Target, a DUF86 domain-containing protein from Thermodesulfobacterium: MVYFIRARSYFKYVQDLLKDLHLYKTKPEEFRKKAREIFQTGLKALWSLSQITPPDHPPSFQEIWQKALESVDPEDQEVLLEAKKIVFSEDKEIDEVFNTLKNFSSVIQKTLKPIL

Starting design, a 93-residue minibinder: NEELERLARRLEEAIERAEELIDRIWKAGMKEEAEYMLWYLSRKLHEADELFVRAIKAAESDPEKLRKLIEELERLLDFIFRVIIKNERKLEQ

Co-folded model of the target and the binder:
Amino acid sequence: MVYFIRARSYFKYVQDLLKDLHLYKTKPEEFRKKAREIFQTGLKALWSLSQITPPDHPPSFQEIWQKALESVDPEDQEVLLEAKKIVFSEDKEIDEVFNTLKNFSSVIQKTLKPIL
Amino acid sequence: NEELERLARRLEEAIERAEELIDRIWKAGMKEEAEYMLWYLSRKLHEADELFVRAIKAAESDPEKLRKLIEELERLLDFIFRVIIKNERKLEQ
């Protein structure tokens, strides 16, 4: 269905970025930049579920975040909250960031399963 | 209606090819271009879907409106495919 092109495309980007994230484990600044990109792209995938047409202007982060949070099951909202906390933290271990983003990606896949 | 069935198939093909094109642009490392194309083609495909829905309704009672909507939908789908083909060719360069 035409309404889900954006959600599917953004999620494919998340999966691709996550597969390559291990290549940056020896470059902490680049690793954290990629981690934030994965998080932001994943939020766009979830936000796109509520969008019939693309808006004429870029949405704010707060708008994307709120819609993404509303799109997942209540039990999964904590995964999104933890992902947000960890990708903007500079003192978390790289393996902890990586595992958090894998859980984040899994929640997105679960949420998008009916349209994949 | 055979014409509407054909246009439904064309619309479905356009959606599939748009997604494939966008994935190819992304995999080529051109993520800004991929996101632009995603939003542009999503908007155009939505316009085509709206025309198709209106054509389905017109088929029930208004043959002149149906004919006009079919012509408009054909032109829009032709345009969408031209955009897709143009960008596919860019990737081959």
């Amino acid at each position: 269905m035409v309404y889900f092109i954006r959600a599917r495309s953004y999620f494919k980007y998340v999966q691709d970025l996550l597969k390559d994230l291990h290549l940056y484990k020896t470059k902490p600044e680049e690793f954290r930049k990629k981690a934030r990109e994965i998080f932001q792209t994943g939020l766009k995938a979830l936000w796109s579920l509520s969008q019939i047409t693309p808006p004429d202007h870029p949405p704010s982060f707060q708008e994307i975040w709120q819609k993404a949070l509303e799109s997942v099951d209540p039990e999964d909202q904590e995964v999104l909250l933890e992902a947000k906390k960890i990708v903007f933290s500079e003192d978390k271990e790289i393996d902890e960031v990586f595992n958090t983003l894998k859980n984040f990606s899994s929640v997105i896949q679960k949420t998008l399963k009916p349209i994949l | 209606n055979e014409e509407l069935e054909r246009l439904a198939r064309r619309l479905e093909e356009a959606i599939e090819r748009a997604e494939e094109l966008i994935d190819r642009i992304w995999k080529a490392g051109m993520k800004e271009e991929a996101e632009y194309m995603l939003w542009y083609l999503s908007r155009k495909l939505h316009e085509a879907d709206e025309l198709f829905v209106r054509a389905i309704k017109a088929a029930e009672s208004d043959p002149e409106k149906l004919r006009k909507l079919i012509e408009e939908l054909e032109r829009l789908l032709d345009f969408i495919f031209r955009v897709i083909i143009k960008n596919e060719r860019k990737l081959e360069q």

The site on the target is a helical face carrying I5, R6, R8, S9, Y10, K12, Y13 and D16, bordered by helical E37 and K44 and by loop residues V2, Y3 and I52 through D56. The binder meets it with helices 1 and 2. All structures and binding effects here are model predictions, not experimental findings. Each mutant is made from the incumbent, the best binder design so far, and compared with it.

## Mutant 1: K27R, H46M

Binder K27, in helix 1, forms a salt bridge with target D16, while H46, in helix 2, rests against target Y3 and T53. This variant of the incumbent is a weaker predicted binder and is dropped. R27 only grazes D16, and M46 trades T53 for target V2 and I52. The lost salt bridge may outweigh the new hydrophobic contacts.

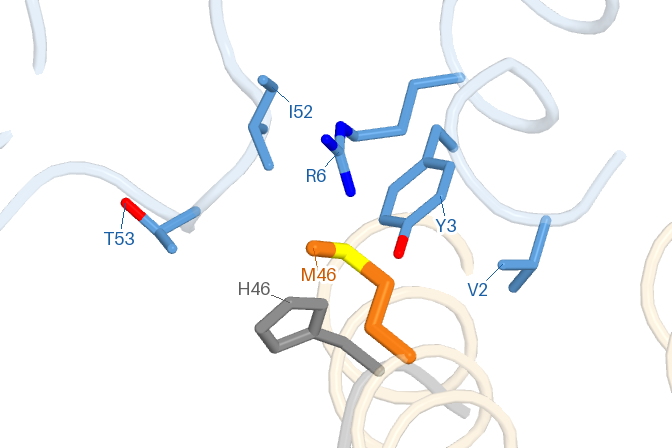
H46M beside target V2, Y3, I52 and T53, with the old side chain gray, the new one orange and target residues blue. The close-ups each come from a single predicted structure, whose polar contacts are dashed; only those that persist from model to model count as bonds in the text.

## Mutant 2: K31E, L38K, H46F

Along helix 2, K31 pairs with target E37, L38 nestles among target I5, R6, S9 and Y10, and H46 touches target Y3 and T53. Were the binder to take on these mutations, the predicted result would be a large loss of binding. No reliable pose emerges. Repulsion is plausible, since E31 would face the acidic E37 and K38 the basic R6.

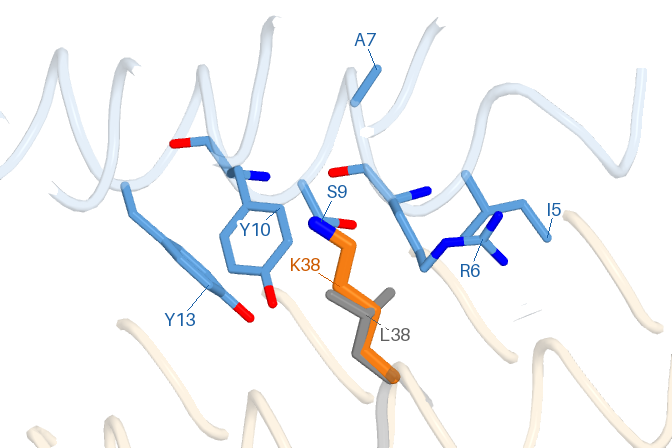
L38K laid onto the incumbent's pose, near target I5, R6, S9 and Y10.

## Mutant 3: E35Y, W39V, H46S

In helix 2, E35 and W39 both hydrogen-bond to target Y10. E35 also pairs with target K44, W39 covers target W47, P54 and P55, and H46 meets target Y3 and T53. Predicted binding after these mutations: sharply reduced. The binder cannot be placed with confidence, perhaps because it gives up both a charge pair and a broad aromatic surface.

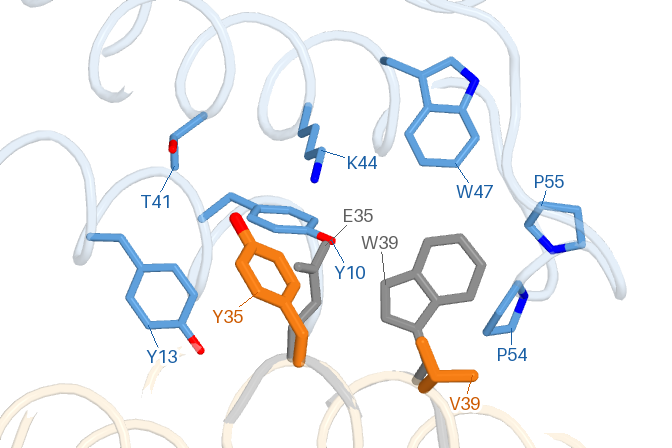
W39V and E35Y overlaid on the incumbent's pose, with target Y10, K44, W47 and P54.

## Mutant 4: W26L, W39T, R43M

W26, in helix 1, leans on target Y13. W39 spans target Y10, W47, P54 and P55, while R43, a turn further along helix 2, hydrogen-bonds to the backbone of those prolines and pairs with target D56. If we introduce these mutations, we expect much looser binding. The pose is uncertain, but losing two large rings and arginine's polar grip probably leaves too little to hold it.

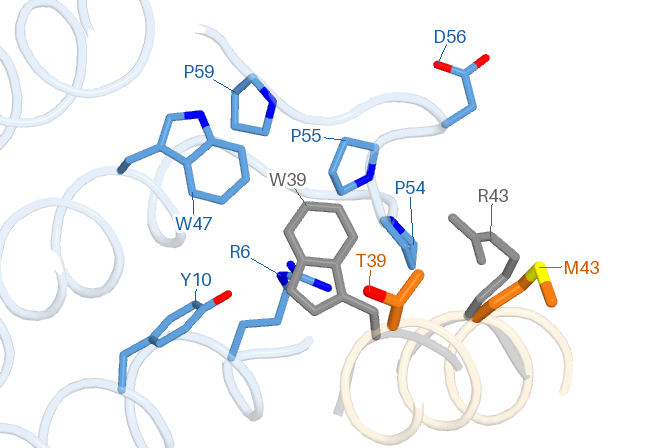
W39T and R43M with target Y10, W47, P54, P55 and D56.

## Mutant 5: D23N, D49S

D23, in helix 1, touches target K12 and lies near the similarly charged target D16. D49, in helix 2, contacts target V2 and hydrogen-bonds to target Y3. This mutant is a stronger predicted binder and becomes the incumbent, carrying both mutations forward.

N23 keeps the K12 contact and hydrogen-bonds to D16, while S49 keeps V2 but loses Y3. The likely gain is a similarly sized amide turning repulsion into a hydrogen bond, although neither mutation is tested alone.

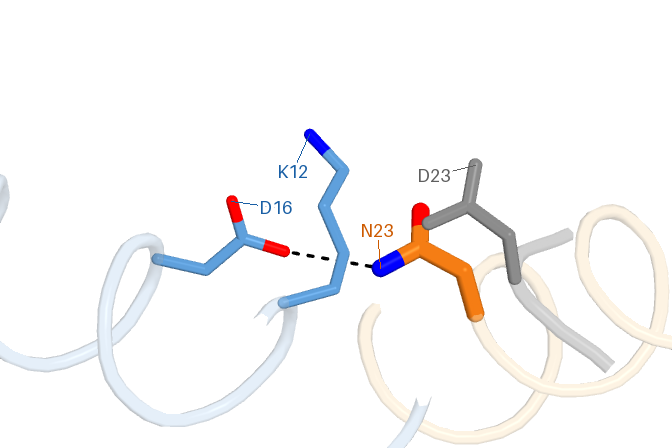
D23N with target K12 and D16.

## Mutant 6: E19D, S42Q

E19, in helix 1, lies against target I5 and forms a salt bridge with target R8. S42, in helix 2, hydrogen-bonds to target R6. Were the binder to adopt this pair, predicted binding would fall steeply. Q42 retains the R6 bond, but D19 switches to target K12, and binder N23 loses its hold on K12 and D16. Aspartate, one carbon shorter, may be unable to reach R8.

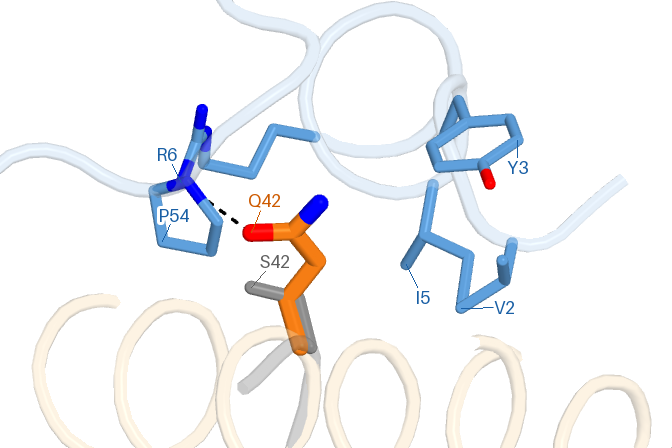
S42Q among target V2, Y3, I5, R6 and P54.

## Mutant 7: I22L, E35F

I22, in helix 1, just brushes target S9, and E35 engages target Y10 and K44. Modelled binding after these mutations: greatly reduced. There is no dependable pose to inspect. Phenylalanine can replace neither glutamate's hydrogen bond nor its salt bridge, making it the likelier cause, though I22L may contribute.

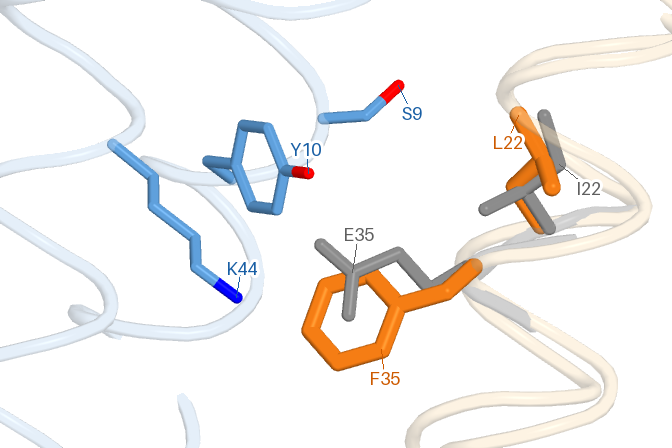
E35F and I22L placed on the incumbent's pose, beside target S9, Y10 and K44.

## Mutant 8: N23Q, L38M

N23 contacts target K12 and D16, and L38 sits among target I5, R6, S9 and Y10. If we lengthen both side chains, we see looser predicted binding. Q23 still touches K12 but hydrogen-bonds to the S9 backbone instead of D16, and M38 retains only R6 and Y10. Binder W39 and R43 also lose hydrogen bonds, suggesting that the extra length disturbs the wider fit.

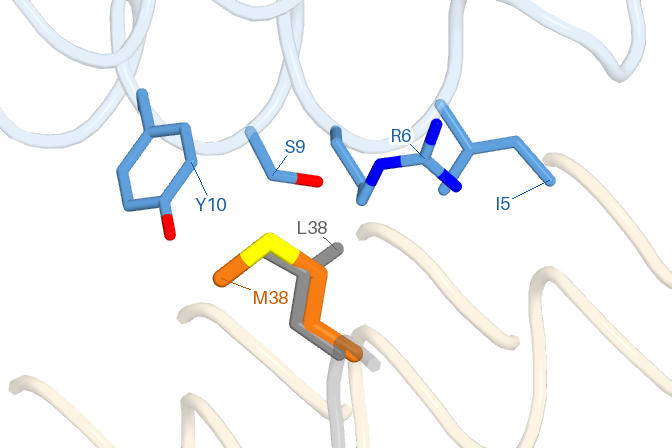
L38M with target I5, R6, S9 and Y10.

## Mutant 9: W26F, L38Q

In the incumbent, W26 lies against target S9, Y10 and Y13, and L38 against target I5, R6, S9 and Y10. The variant is predicted to be about as effective a binder, so the incumbent stays. F26 keeps Y10 and Y13. Q38 gives up I5 but hydrogen-bonds to S9 and Y10. Elsewhere, R43 gains a salt bridge to target D56, while W39 loses its links to target Y10 and W47. These gains and losses appear to cancel.

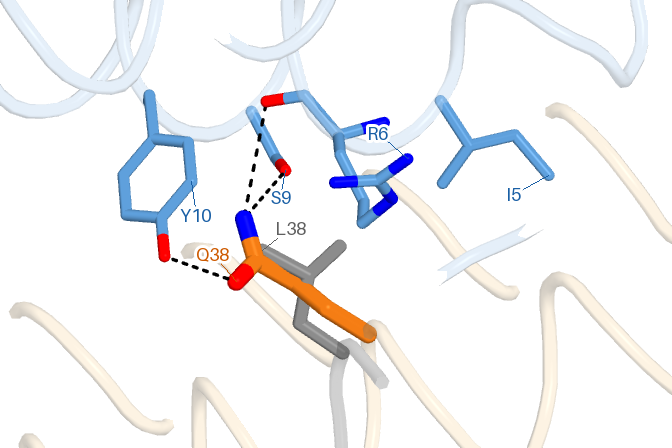
L38Q with target I5, R6, S9 and Y10.

## Mutant 10: E19Q, E35L, W39L

E19 pairs with target R8, E35 engages target K44 and Y10, and W39 reaches target R6, Y10, W47, P54 and P55. Were the binder to take on all three mutations, the computed result would be far weaker binding. No trustworthy pose results, plausibly because two salt bridges and the indole ring disappear together.

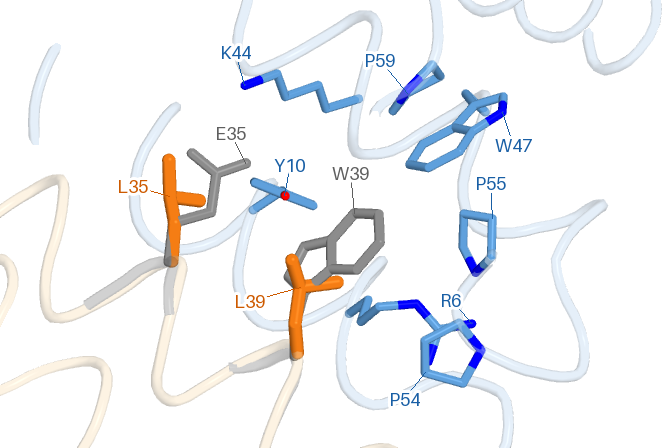
W39L and E35L superimposed on the incumbent's pose, near target Y10, K44, W47 and P54.

## Mutant 11: L38Y, S42A, R43V

L38 fits among target I5, R6, S9 and Y10, S42 hydrogen-bonds to that R6, and R43 holds target P54 and P55. Expected binding after these mutations: much reduced. The binder's placement is unresolved. Tyrosine may crowd the target helix, while alanine and valine offer no side-chain hydrogen bonds.

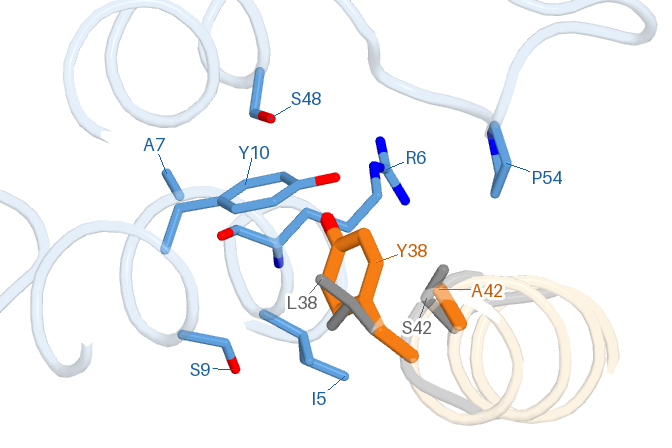
L38Y and S42A laid onto the incumbent's pose, with target I5, R6, S9 and Y10.

## Mutant 12: L11I, I15V, W26F

All three positions are in helix 1. L11 has no lasting contact, I15 touches target V2 and I5, and W26 touches target S9, Y10 and Y13. If we introduce these mutations, we see tighter predicted binding, and all three pass into the new incumbent.

I11 grazes V2, V15 keeps both partners, and F26 keeps the two tyrosines. Binder K27 now packs against target D16. Smaller hydrophobic side chains may let the helix settle better, but the contacts do not clearly explain the gain or single out one mutation.

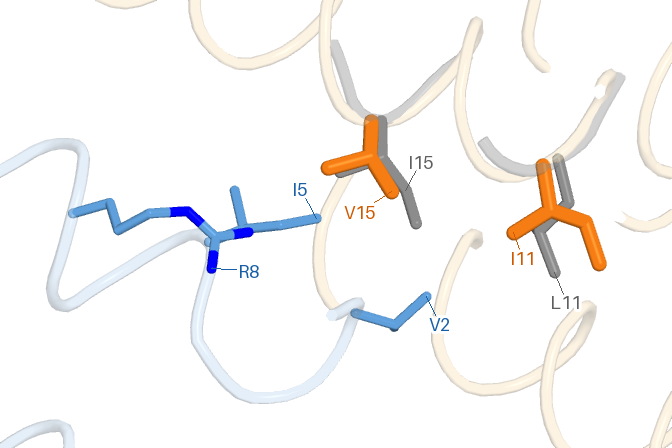
I15V and L11I with target V2, I5 and R8.

## Mutant 13: E19D, K27Q, E35D

E19 pairs with target R8, K27 rests on target D16, and E35 engages target Y10 and K44. This variant is a far weaker predicted binder, with no convincing pose. Both acids keep their charge, which suggests that reach matters too, although K27Q complicates that reading.

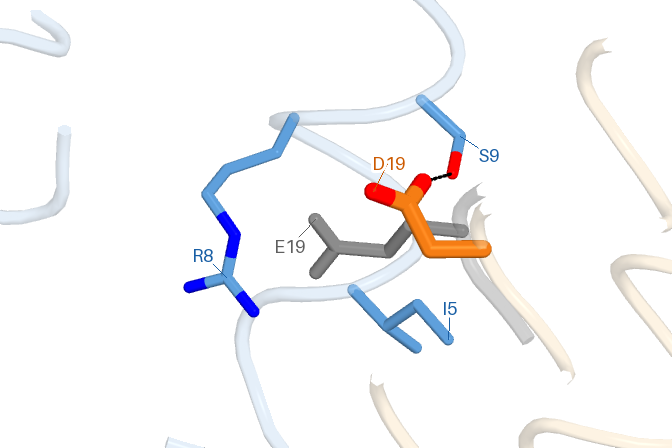
E19D with target I5, R8 and S9.

## Mutant 14: E19D, N23F

E19 contacts target I5 and R8, while N23 touches target K12 and hydrogen-bonds to target D16. Were the binder to carry both mutations, the modelled result would be a heavy loss of binding. D19 again turns to K12, also bonding to target S9. F23 touches K12 and D16 without the hydrogen bond, and binder V15 and L45 both lose I5. The shorter acid may be pulling the binder out of position.

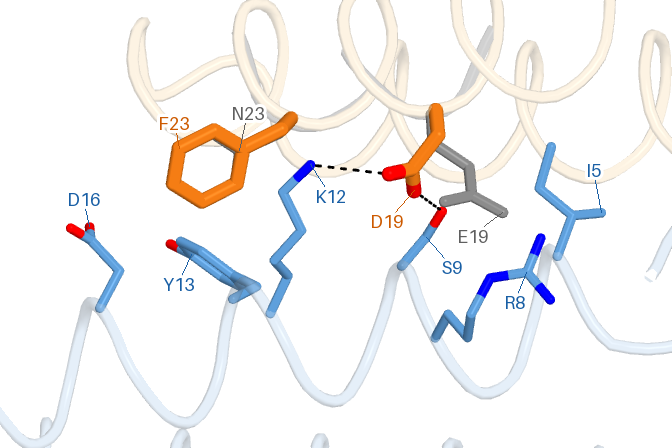
E19D and N23F with target I5, R8, S9, K12 and D16.

## Mutant 15: E35Y, S42F

E35 holds target Y10 and K44, and S42 now rests against target R6. Computed binding after these mutations: severely reduced. With no credible pose, the cause is conjecture: tyrosine removes the charge facing K44, and phenylalanine may be too bulky beside R6.

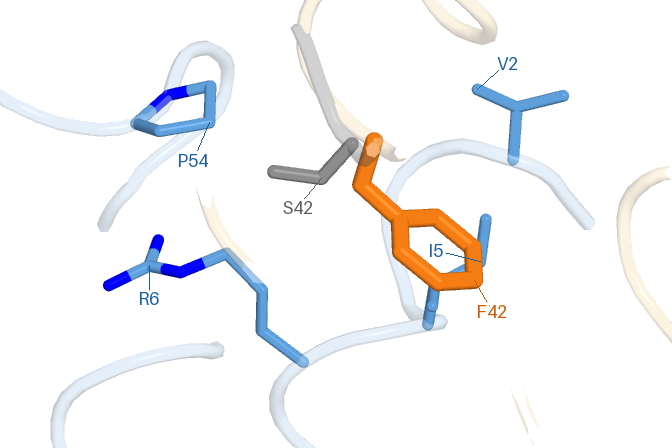
S42F overlaid on the incumbent's pose, among target V2, I5, R6 and P54.

## Mutant 16: F26A, L45F

F26 contacts target Y10 and Y13, and L45, in helix 2, contacts target I5. If we introduce this pair, we expect much looser binding. A26 retains only Y13, while F45 adds target V2, which binder S49 loses. Removing the ring at 26 probably costs more than a ring at 45 returns, though F45 could itself be disruptive.

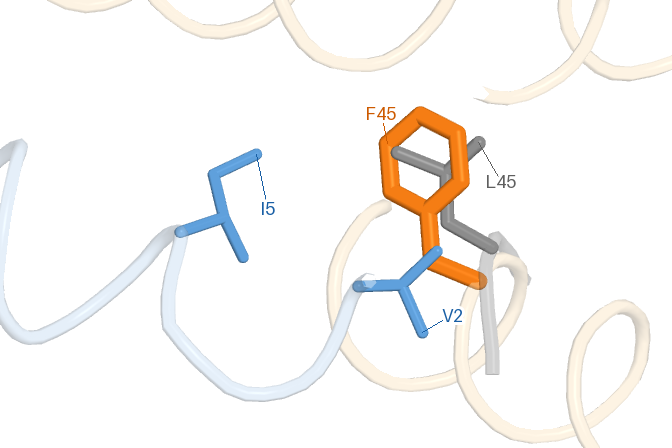
L45F with target V2 and I5.

## The final design

The overall best is mutant 12, which carries L11I, I15V, D23N, W26F and D49S and is predicted to bind far better than the starting design.

Final sequence: NEELERLARRIEEAVERAEELINRIFKAGMKEEAEYMLWYLSRKLHEASELFVRAIKAAESDPEKLRKLIEELERLLDFIFRVIIKNERKLEQ

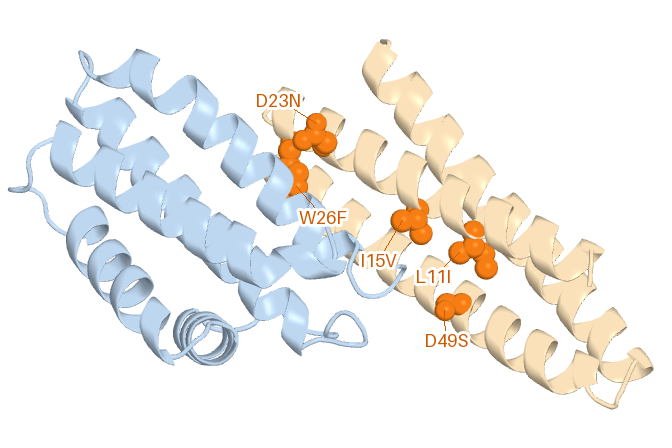
The final complex, with the target pale blue, the binder pale orange and side chains that differ from the start as orange spheres.

## What this target wants

In binder helix 1, the predictions favor a compact hydrophobic residue at 15 against target V2 and I5, glutamate at 19 reaching target R8, and asparagine at 23 bonding to target D16, with lysine at 27 alongside. An aromatic ring at 26 suits target Y10 and Y13.

In helix 2, they favor glutamate at 35 for target Y10 and K44, and tryptophan at 39 with arginine at 43 for the target's P54–D56 loop. Leucine suits 38, though glutamine is tolerated alongside W26F. Serine at 42 fits beside target R6, and binder L45, H46 and S49 cover the target's N-terminal end.

The predictions disfavor shortening or neutralizing the glutamates at 19 and 35, removing the rings at 26 and 39, placing an acid at 23, adding bulk at 42, and putting lysine, methionine or tyrosine at 38. Every mutant combines mutations, so each of these preferences remains an inference.